Interviewer: What stands out at this site?

Designer: A methionine on a helix, offering a greasy side chain on a surface bordered by acidic residues. The target is a response regulator from a Chloroflexota bacterium, possibly just one domain, and the binder is a nanobody. Every structure and outcome here is a computed prediction, untested by experiment.

Interviewer: Here are the sequences, each numbered straight through rather than by an antibody scheme.

Target: MRRILLVEDDAEAVRMLGYALRENGYEVAEAATGHLALAQVARRDPDLILLDLFLSGGMNGGEFLAQYRRAGGRAKVIVISGAARADPIARDLVVDEFVGKPFDLERLLESVRRFAYG

Starting nanobody: QVQLVESGGGLVQAGGSLRLSCAASGRTSSILTMGWFRQAPGKEREFVAAILRFGDTTYYADSVKGRFTISRDNAKNTVYLQMNSLKPEDTAVYYCAADTIYSGEDTYDNPNYWGQGTQVTVSS

Predicted complex (target, then binder):
């Protein structure tokens, strides 16, 4: 079973995405802040991270990713952007895919399958 | 790629009841919301009811509140519309709809998948 870390501070988004991912056969861990995400990856490294760059709680998604990679983290990363287009800070990140909001969940699930197993 | 097939339409006298069904197939795990719209002759298609795939939240147009009930059976990937106390103004083609688009806002009235429609006719 592939493991996904969902890093997202919107509780409704987490509930909906978490349910959809679990229904598609993934084990899902959830983190509402960058600090909680770091704690999660320290316990168990995931196969894939779904990462919102614009997080509340003092650490944005880019800062989380930088720290994760510096600590040797090697999970695949799909970034989910909350704005109509990617923030310039996101352009310097080395990630496997960017997905803008709004997004088609069908398309996101296709990308998850590609990077969780590929 | 989601397919939606409606059933249960027909002719009914005012004050009567009908139950519409909509079976979803294909990539149903991508569905966030399912619901019903209707279109009377010469009018624009209008929202009737919606239900979230993940949870118990339902939404209704004011014109049908208290008379119509939307429900789901996730094991069958099916939603139902129980229509009670029908009025001639409920006469329309009823369309099942599904939304797989996540926007972070409540957009249940702009779905991206549609059924073929089922006719409901309420005679006075």
């Amino acid at each position: 079973m592939r493991r996904i870390l969902l890093v997202e501070d919107d509780a409704e988004a987490v509930r909906m995405l978490g349910y959809a991912l679990r229904e598609n056969g993934y084990e899902v861990a959830e983190a509402a802040t960058g600090h909680l995400a770091l704690a999660q990856v320290a316990r168990r490294d995931p196969d894939l991270i779904l990462l919102d760059l614009f997080l509340s709680g003092g650490m944005n998604g880019g800062e989380f990713l930088a720290q994760y990679r510096r600590a040797g983290g090697r999970a695949k990363v799909i970034v989910i952007s909350g704005a109509a287009r990617a923030d310039p800070i996101a352009r310097d990140l080395v990630v496997d895919e960017f997905v803008g909001k709004p997004f088609d969940l069908e398309r996101l699930l296709e990308s998850v399958r590609r990077f969780a197993y590929g | 790629q989601v397919q939606l097939v409606e059933s249960g339409g027909g002719l009914v006298q005012a004050g009567g009841s009908l139950r519409l069904s909509c079976a979803a197939s294909g990539r149903t795990s991508s569905i966030l919301t399912m619901g019903w719209f209707r279109q009377a002759p010469g009018k624009e298609r209008e929202f009737v009811a919606a239900i979230l795939r993940f949870g118990d939240t339902t939404y209704y147009a004011d014109s049908v509140k208290g008379r119509f009930t939307i429900s789901r059976d996730n094991a069958k990937n099916t939603v139902y519309l129980q229509m009670n106390s029908l009025k001639p103004e409920d006469t329309a083609v009823y369309y099942c709809a599904a939304d797989t688009i996540y926007s972070g806002e409540d957009t249940y009235d702009n779905p991206n998948y549609w059924g073929q429609g089922t006719q409901v006719t309420v005679s006075s």

How do they meet?

Designer: The nanobody's L32, F54 and Y102, one from each CDR loop, surround that methionine, the target's M16. CDR3 also pairs backbone to backbone with target F103 and L105, while binder R27 and R53 form salt bridges with target glutamates.

Interviewer: The first mutant changes CDR3, with S to K at position 103 and Y to R at position 113. What happens?

Designer: It scores far below the starting design, with no reliable binding pose. Binder S103 only grazes target P102, but Y113 hydrogen-bonds to target E106. Losing that bond may matter, though either mutation could be responsible.

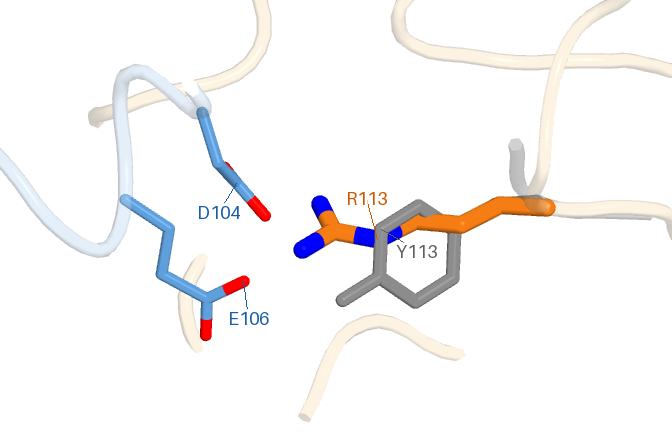
Y to R at position 113, overlaid on the earlier pose near target D104 and E106, with the old side chain gray, the new orange and target residues blue. Here and below, any dashes link polar atoms that lie close in one sampled model; some don't hold up in repeat predictions, and the text doesn't count them.

Interviewer: What about S to D at position 30, in CDR1?

Designer: It is predicted to bind much more weakly, and no dependable pose emerges. The serine sits against target L105 and E106. Aspartate would put a negative charge beside a greasy side chain and another acid, a likely mismatch.

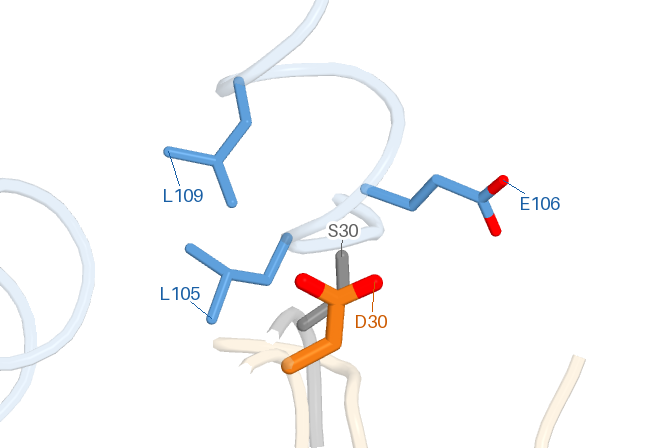
S to D at position 30, with target L105, E106 and L109.

Interviewer: And L to N at position 32, in the same loop?

Designer: That scores below the starting design. Leucine nestles against target M16 and L105, whereas polar asparagine hardly reaches them, which suggests this spot needs a hydrophobic side chain. Binder S103 settles against target P102, but R53 loses its salt bridge to target E23, and R27 its packing against target E110.

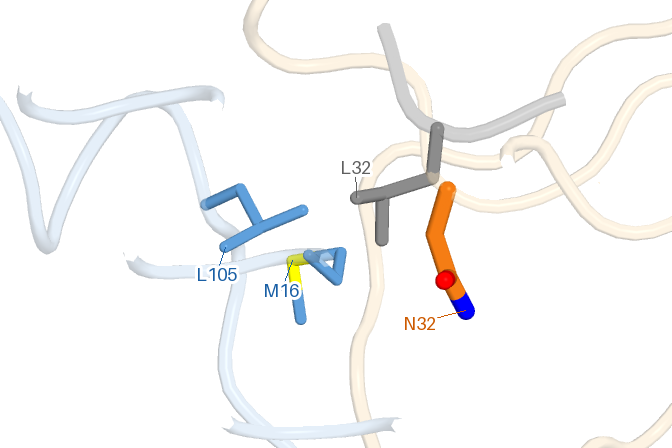
L to N at position 32, with target M16 and L105.

Interviewer: Suppose we combine R to S at position 53, Y to K at position 102 and S to T at position 103?

Designer: Predicted binding is far weaker, with no trustworthy pose. The mutant gives up CDR2's salt bridge to target E23, and the CDR3 ring that lies against target A13, M16, K101 and F103. Both losses could hurt, but I can't separate the three mutations.

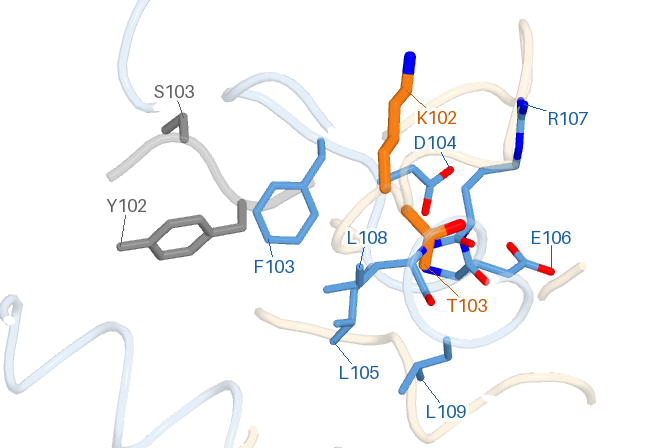
Y to K at position 102 and S to T at position 103, overlaid on the earlier pose beside target F103 through L109.

Interviewer: How does F to T at position 54, in CDR2, fare?

Designer: It scores above the starting design and becomes the working design, the one later mutants build on. Phenylalanine contacts target M16, Y19 and A20, while threonine contacts R15 and Y19. Binder R27 also loses its packing against target E110. A hydroxyl-bearing side chain may suit R15's polar surroundings, though the contacts don't fully explain the gain.

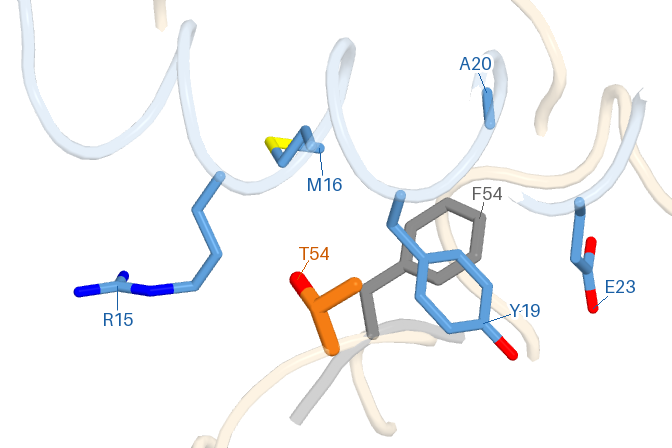
F to T at position 54, with target R15, M16, Y19, A20 and E23.

Interviewer: What does Y to R at position 102 do?

Designer: The mutant scores far below the working design and has no convincing pose. The tyrosine rests against target A13, K101 and F103, and its backbone hydrogen-bonds to F103. With the earlier lysine mutant, this suggests that a flexible, positive side chain is a poor substitute for a ring here.

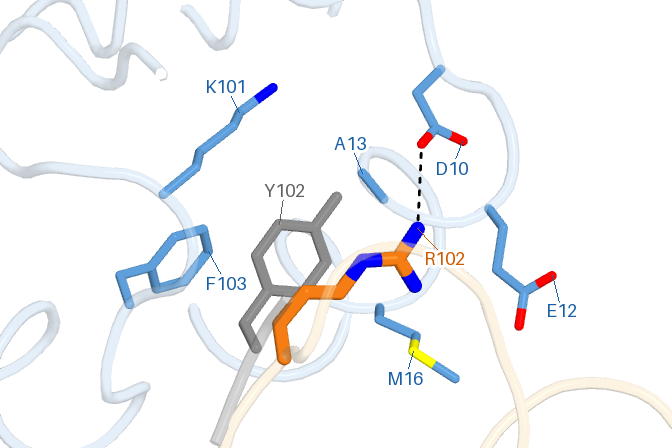
Y to R at position 102, with target D10, E12, A13, M16, K101 and F103.

Interviewer: Now take S to T at position 29, T to Y at position 54 and G to S at position 55.

Designer: This mutant is predicted to bind more tightly, so all three carry forward. Binder T29 keeps the serine's contact with target E23 and hydrogen bond to N24, and S55, like the glycine, just brushes target R15. Binder Y54 keeps R15 and Y19, adds M16, and reaches target E12 with both packing and a hydrogen bond. Binder Y102 loses target K101. The new tyrosine is a plausible contributor, but it isn't isolated here.

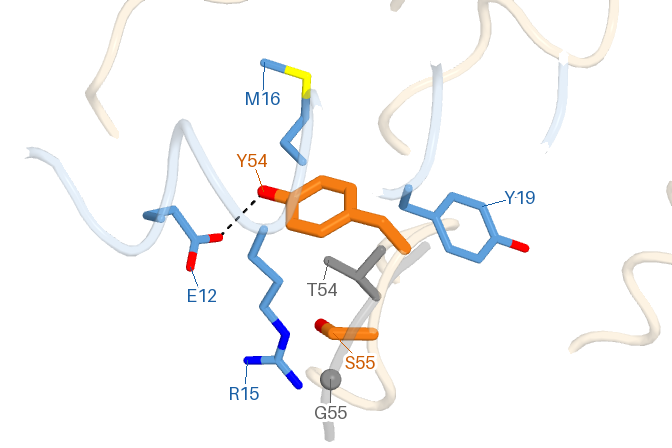
T to Y at position 54 and G to S at position 55, with target E12, R15, M16 and Y19.

Interviewer: And Y to F at position 54, alone?

Designer: Binding is predicted to be weaker. Phenylalanine stays against target M16 and Y19 but loses R15 and E12, including the hydrogen bond. Only a hydroxyl distinguishes these side chains, so it probably anchors the ring toward E12.

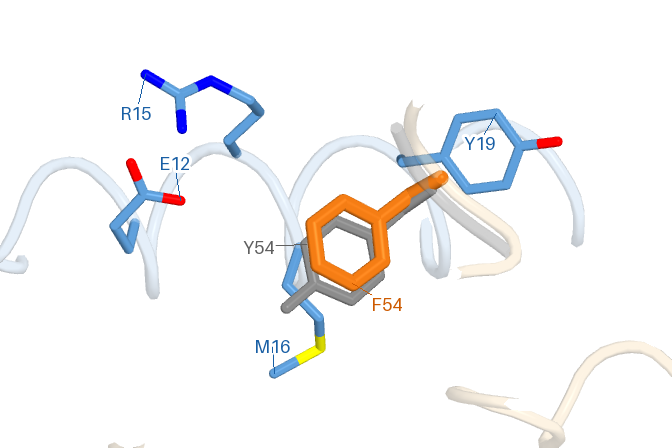
Y to F at position 54, with target E12, R15, M16 and Y19.

Interviewer: What if Y to F at position 54 comes with T to S at position 29 and N to E at position 110?

Designer: Together they score far below the working design. Binder F54 again keeps only target M16 and Y19. Serine preserves the contacts at position 29, and the binder's position 110, in CDR3, has no consistent target contact either way. The contacts don't explain why the drop exceeds that for phenylalanine alone.

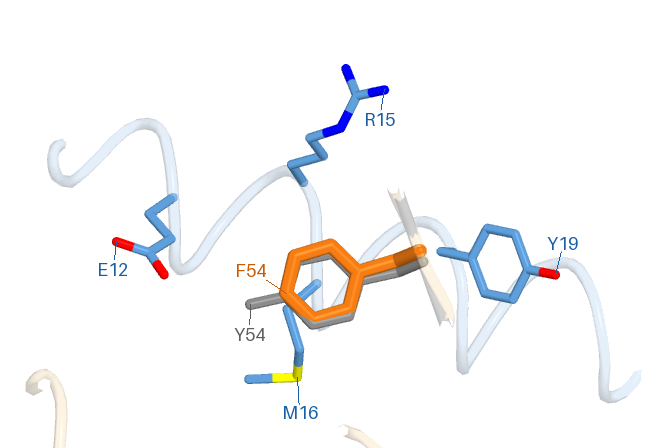
Y to F at position 54 in the triple mutant, with target E12, R15, M16 and Y19.

Interviewer: How about Y to W at position 102?

Designer: Tryptophan is predicted to bind more tightly and joins the working design. It retains tyrosine's contacts with target A13, M16 and F103, including the backbone hydrogen bond, and extends to E12. The larger ring system probably covers more of the surface between the target's helix and loop.

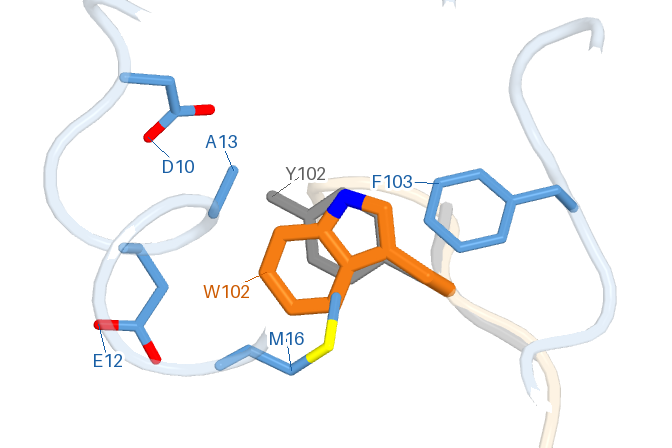
Y to W at position 102, with target D10, E12, A13, M16 and F103.

Interviewer: And S to N at position 55?

Designer: It scores about level with the working design, so serine stays. Serine skims target R15, and asparagine skims both R15 and E12. Such glancing contacts apparently add little.

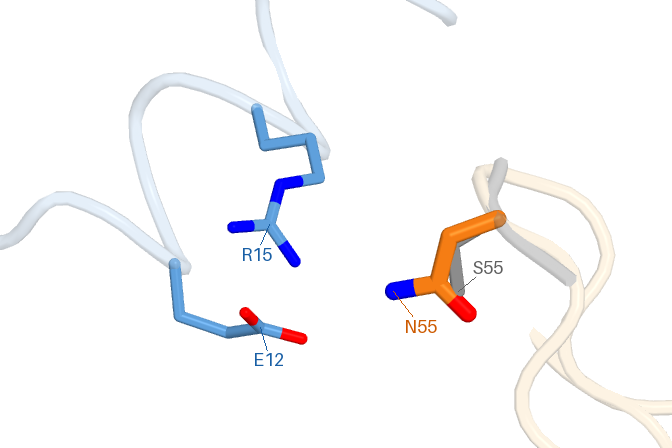
S to N at position 55, with target E12 and R15.

Interviewer: What comes of Y to W at position 54 with W to L at position 102?

Designer: Much weaker predicted binding. Binder W54 contacts target M16 and Y19 but lets go of E12 and R15. Binder L102 keeps target M16, F103 and the backbone bond, but trades E12 and A13 for L17. New backbone hydrogen bonds, from binder T29 to target N24 and binder R53 to target Y19, don't compensate. Both positions lose E12, which may matter, though neither mutation is isolated.

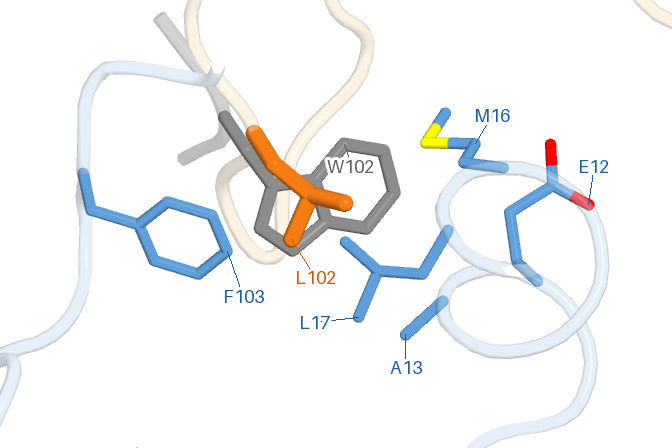
W to L at position 102, with target E12, A13, M16, L17 and F103.

Interviewer: Consider W to Y at position 102 with S to Y at position 103.

Designer: The pair scores below the working design. Binder Y103 lies against target P102, which serine only grazes, but Y102 gives up tryptophan's contact with target E12. Since tyrosine already trails tryptophan there, the added proline contact seems insufficient to recover the loss.

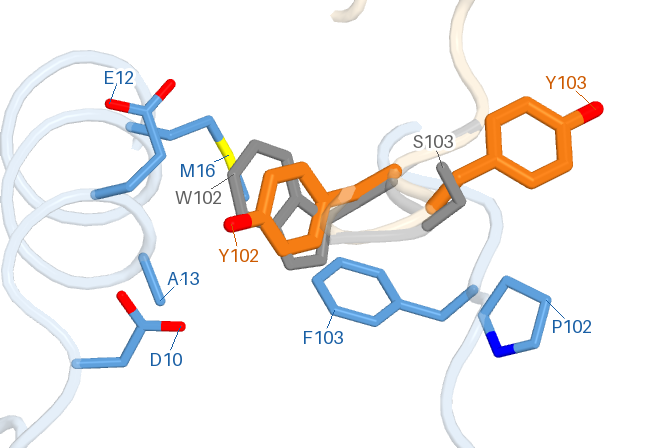
W to Y at position 102 and S to Y at position 103, with target D10, E12, A13, M16, P102 and F103.

Interviewer: What about I to L at position 101, in CDR3?

Designer: Leucine is predicted to bind more weakly. Both side chains rest against target D104, so the contacts offer no explanation. Isoleucine branches next to the backbone and might better hold this stretch in an extended shape.

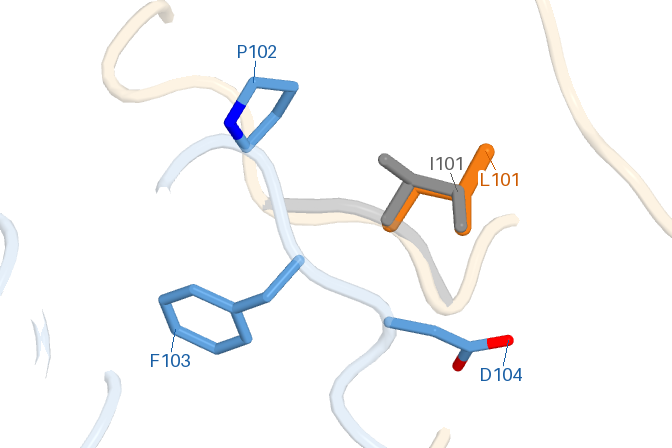
I to L at position 101, with target P102, F103 and D104.

Interviewer: And next door, T to Y at position 100?

Designer: It scores far below the working design, without a credible pose. Threonine hydrogen-bonds to target D104 while its backbone pairs with target L105. Tyrosine is probably too bulky for that close approach, and its hydroxyl sits much farther out.

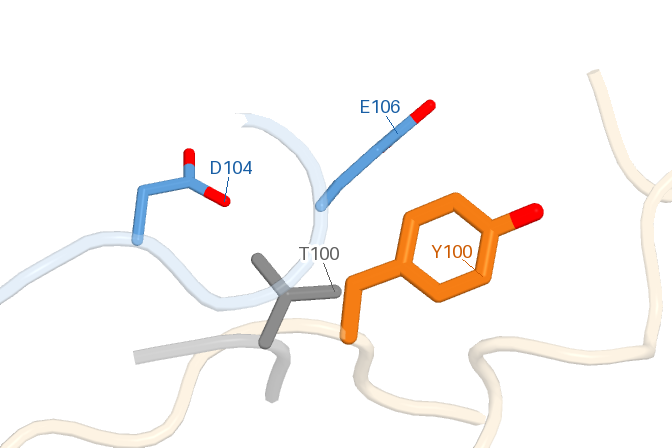
T to Y at position 100, with target D104 and E106.

Interviewer: Take T to V at position 29, L to N at position 52 and Y to N at position 54.

Designer: Predicted binding is far weaker. Valine lacks threonine's hydroxyl, loses the hydrogen bond to target N24, and only brushes E23, N24 and L105. In CDR2, N52 loses leucine's faint contact with target E12, and N54 merely skims target R15, M16 and Y19. Binder N74 also loses a hydrogen bond to target Y19. The losses are too widespread to pin on one mutation.

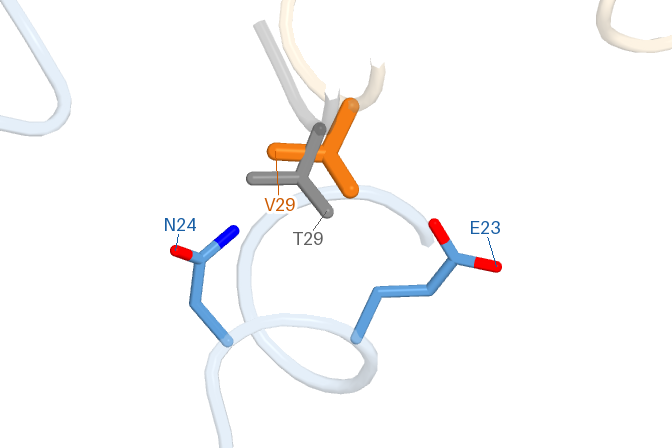
T to V at position 29, with target E23 and N24.

Interviewer: How do R to Y at position 27 and L to I at position 32 fare?

Designer: They score above the working design, and both are kept. Arginine forms salt bridges with target E106 and E110, whereas tyrosine simply lies against E106. Isoleucine contacts target M16 and L105, as leucine does. Exposed salt bridges can be worth little because water competes for the charges, but the contacts don't reveal which mutation helps.

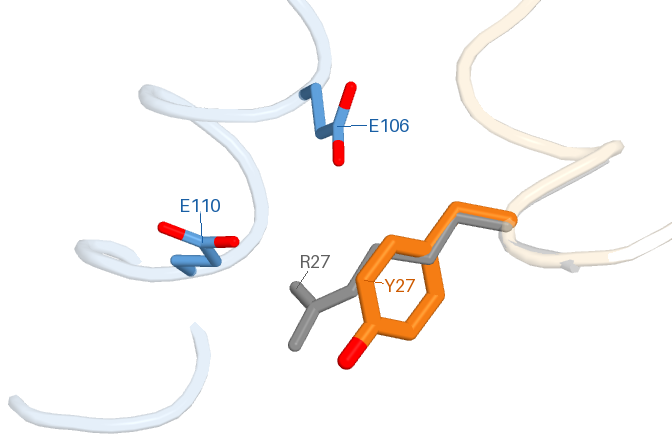
R to Y at position 27, with target E106 and E110.

Interviewer: And I to L at position 32, Y to F at position 54 and W to Y at position 102?

Designer: That combination is predicted to bind far more weakly. Binder L32 keeps target M16 and L105, but F54 loses target E12 and R15, and Y102 exchanges target E12 for K101. This fits the earlier comparisons at positions 54 and 102, while leucine's share remains unknown.

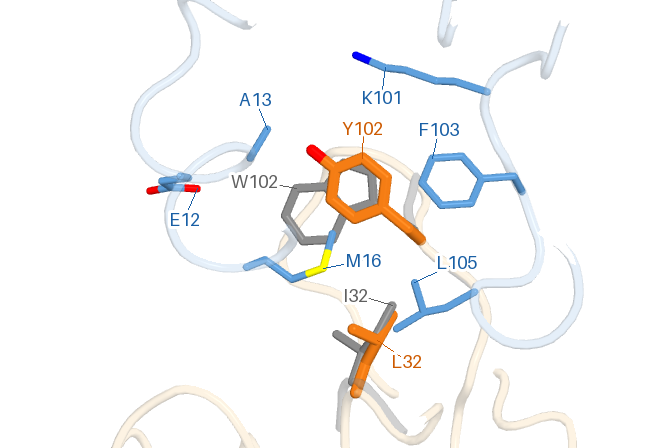
W to Y at position 102 and I to L at position 32, with target E12, A13, M16, K101, F103 and L105.

Interviewer: Which design comes out best overall?

Designer: The one carrying Y27, T29, I32, Y54, S55 and W102. It scores far above the starting design and has a confidently predicted interface, although binder D106 sits near the like charge of target E12.

Its sequence is: QVQLVESGGGLVQAGGSLRLSCAASGYTTSIITMGWFRQAPGKEREFVAAILRYSDTTYYADSVKGRFTISRDNAKNTVYLQMNSLKPEDTAVYYCAADTIWSGEDTYDNPNYWGQGTQVTVSS

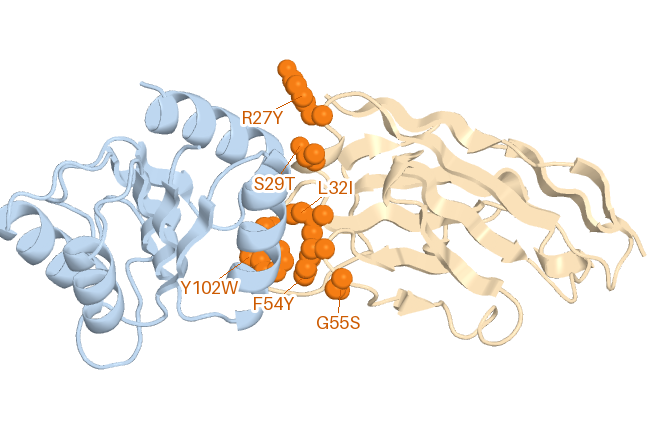
The final complex, with the target pale blue, the binder pale orange and side chains that differ from the start as orange spheres.

Interviewer: So what does this target want from a binder?

Designer: The predictions favor surrounding target M16 with a hydrophobic side chain at binder position 32, tyrosine at 54 and tryptophan at 102, with both aromatics reaching target E12. Along the target's F103 to L105 stretch, they favor backbone pairing, with threonine at binder position 100 and isoleucine at 101. At the edges, the best design has a hydroxyl at 29 for target N24, arginine at 53 for target E23, and tyrosines at 27 and 113 for target E106, though none of these is tested alone. The predictions argue against an acid at binder position 30, a polar side chain at 32, bulk at 100, positive charge at 102, and a ring at 54 that lacks tyrosine's hydroxyl.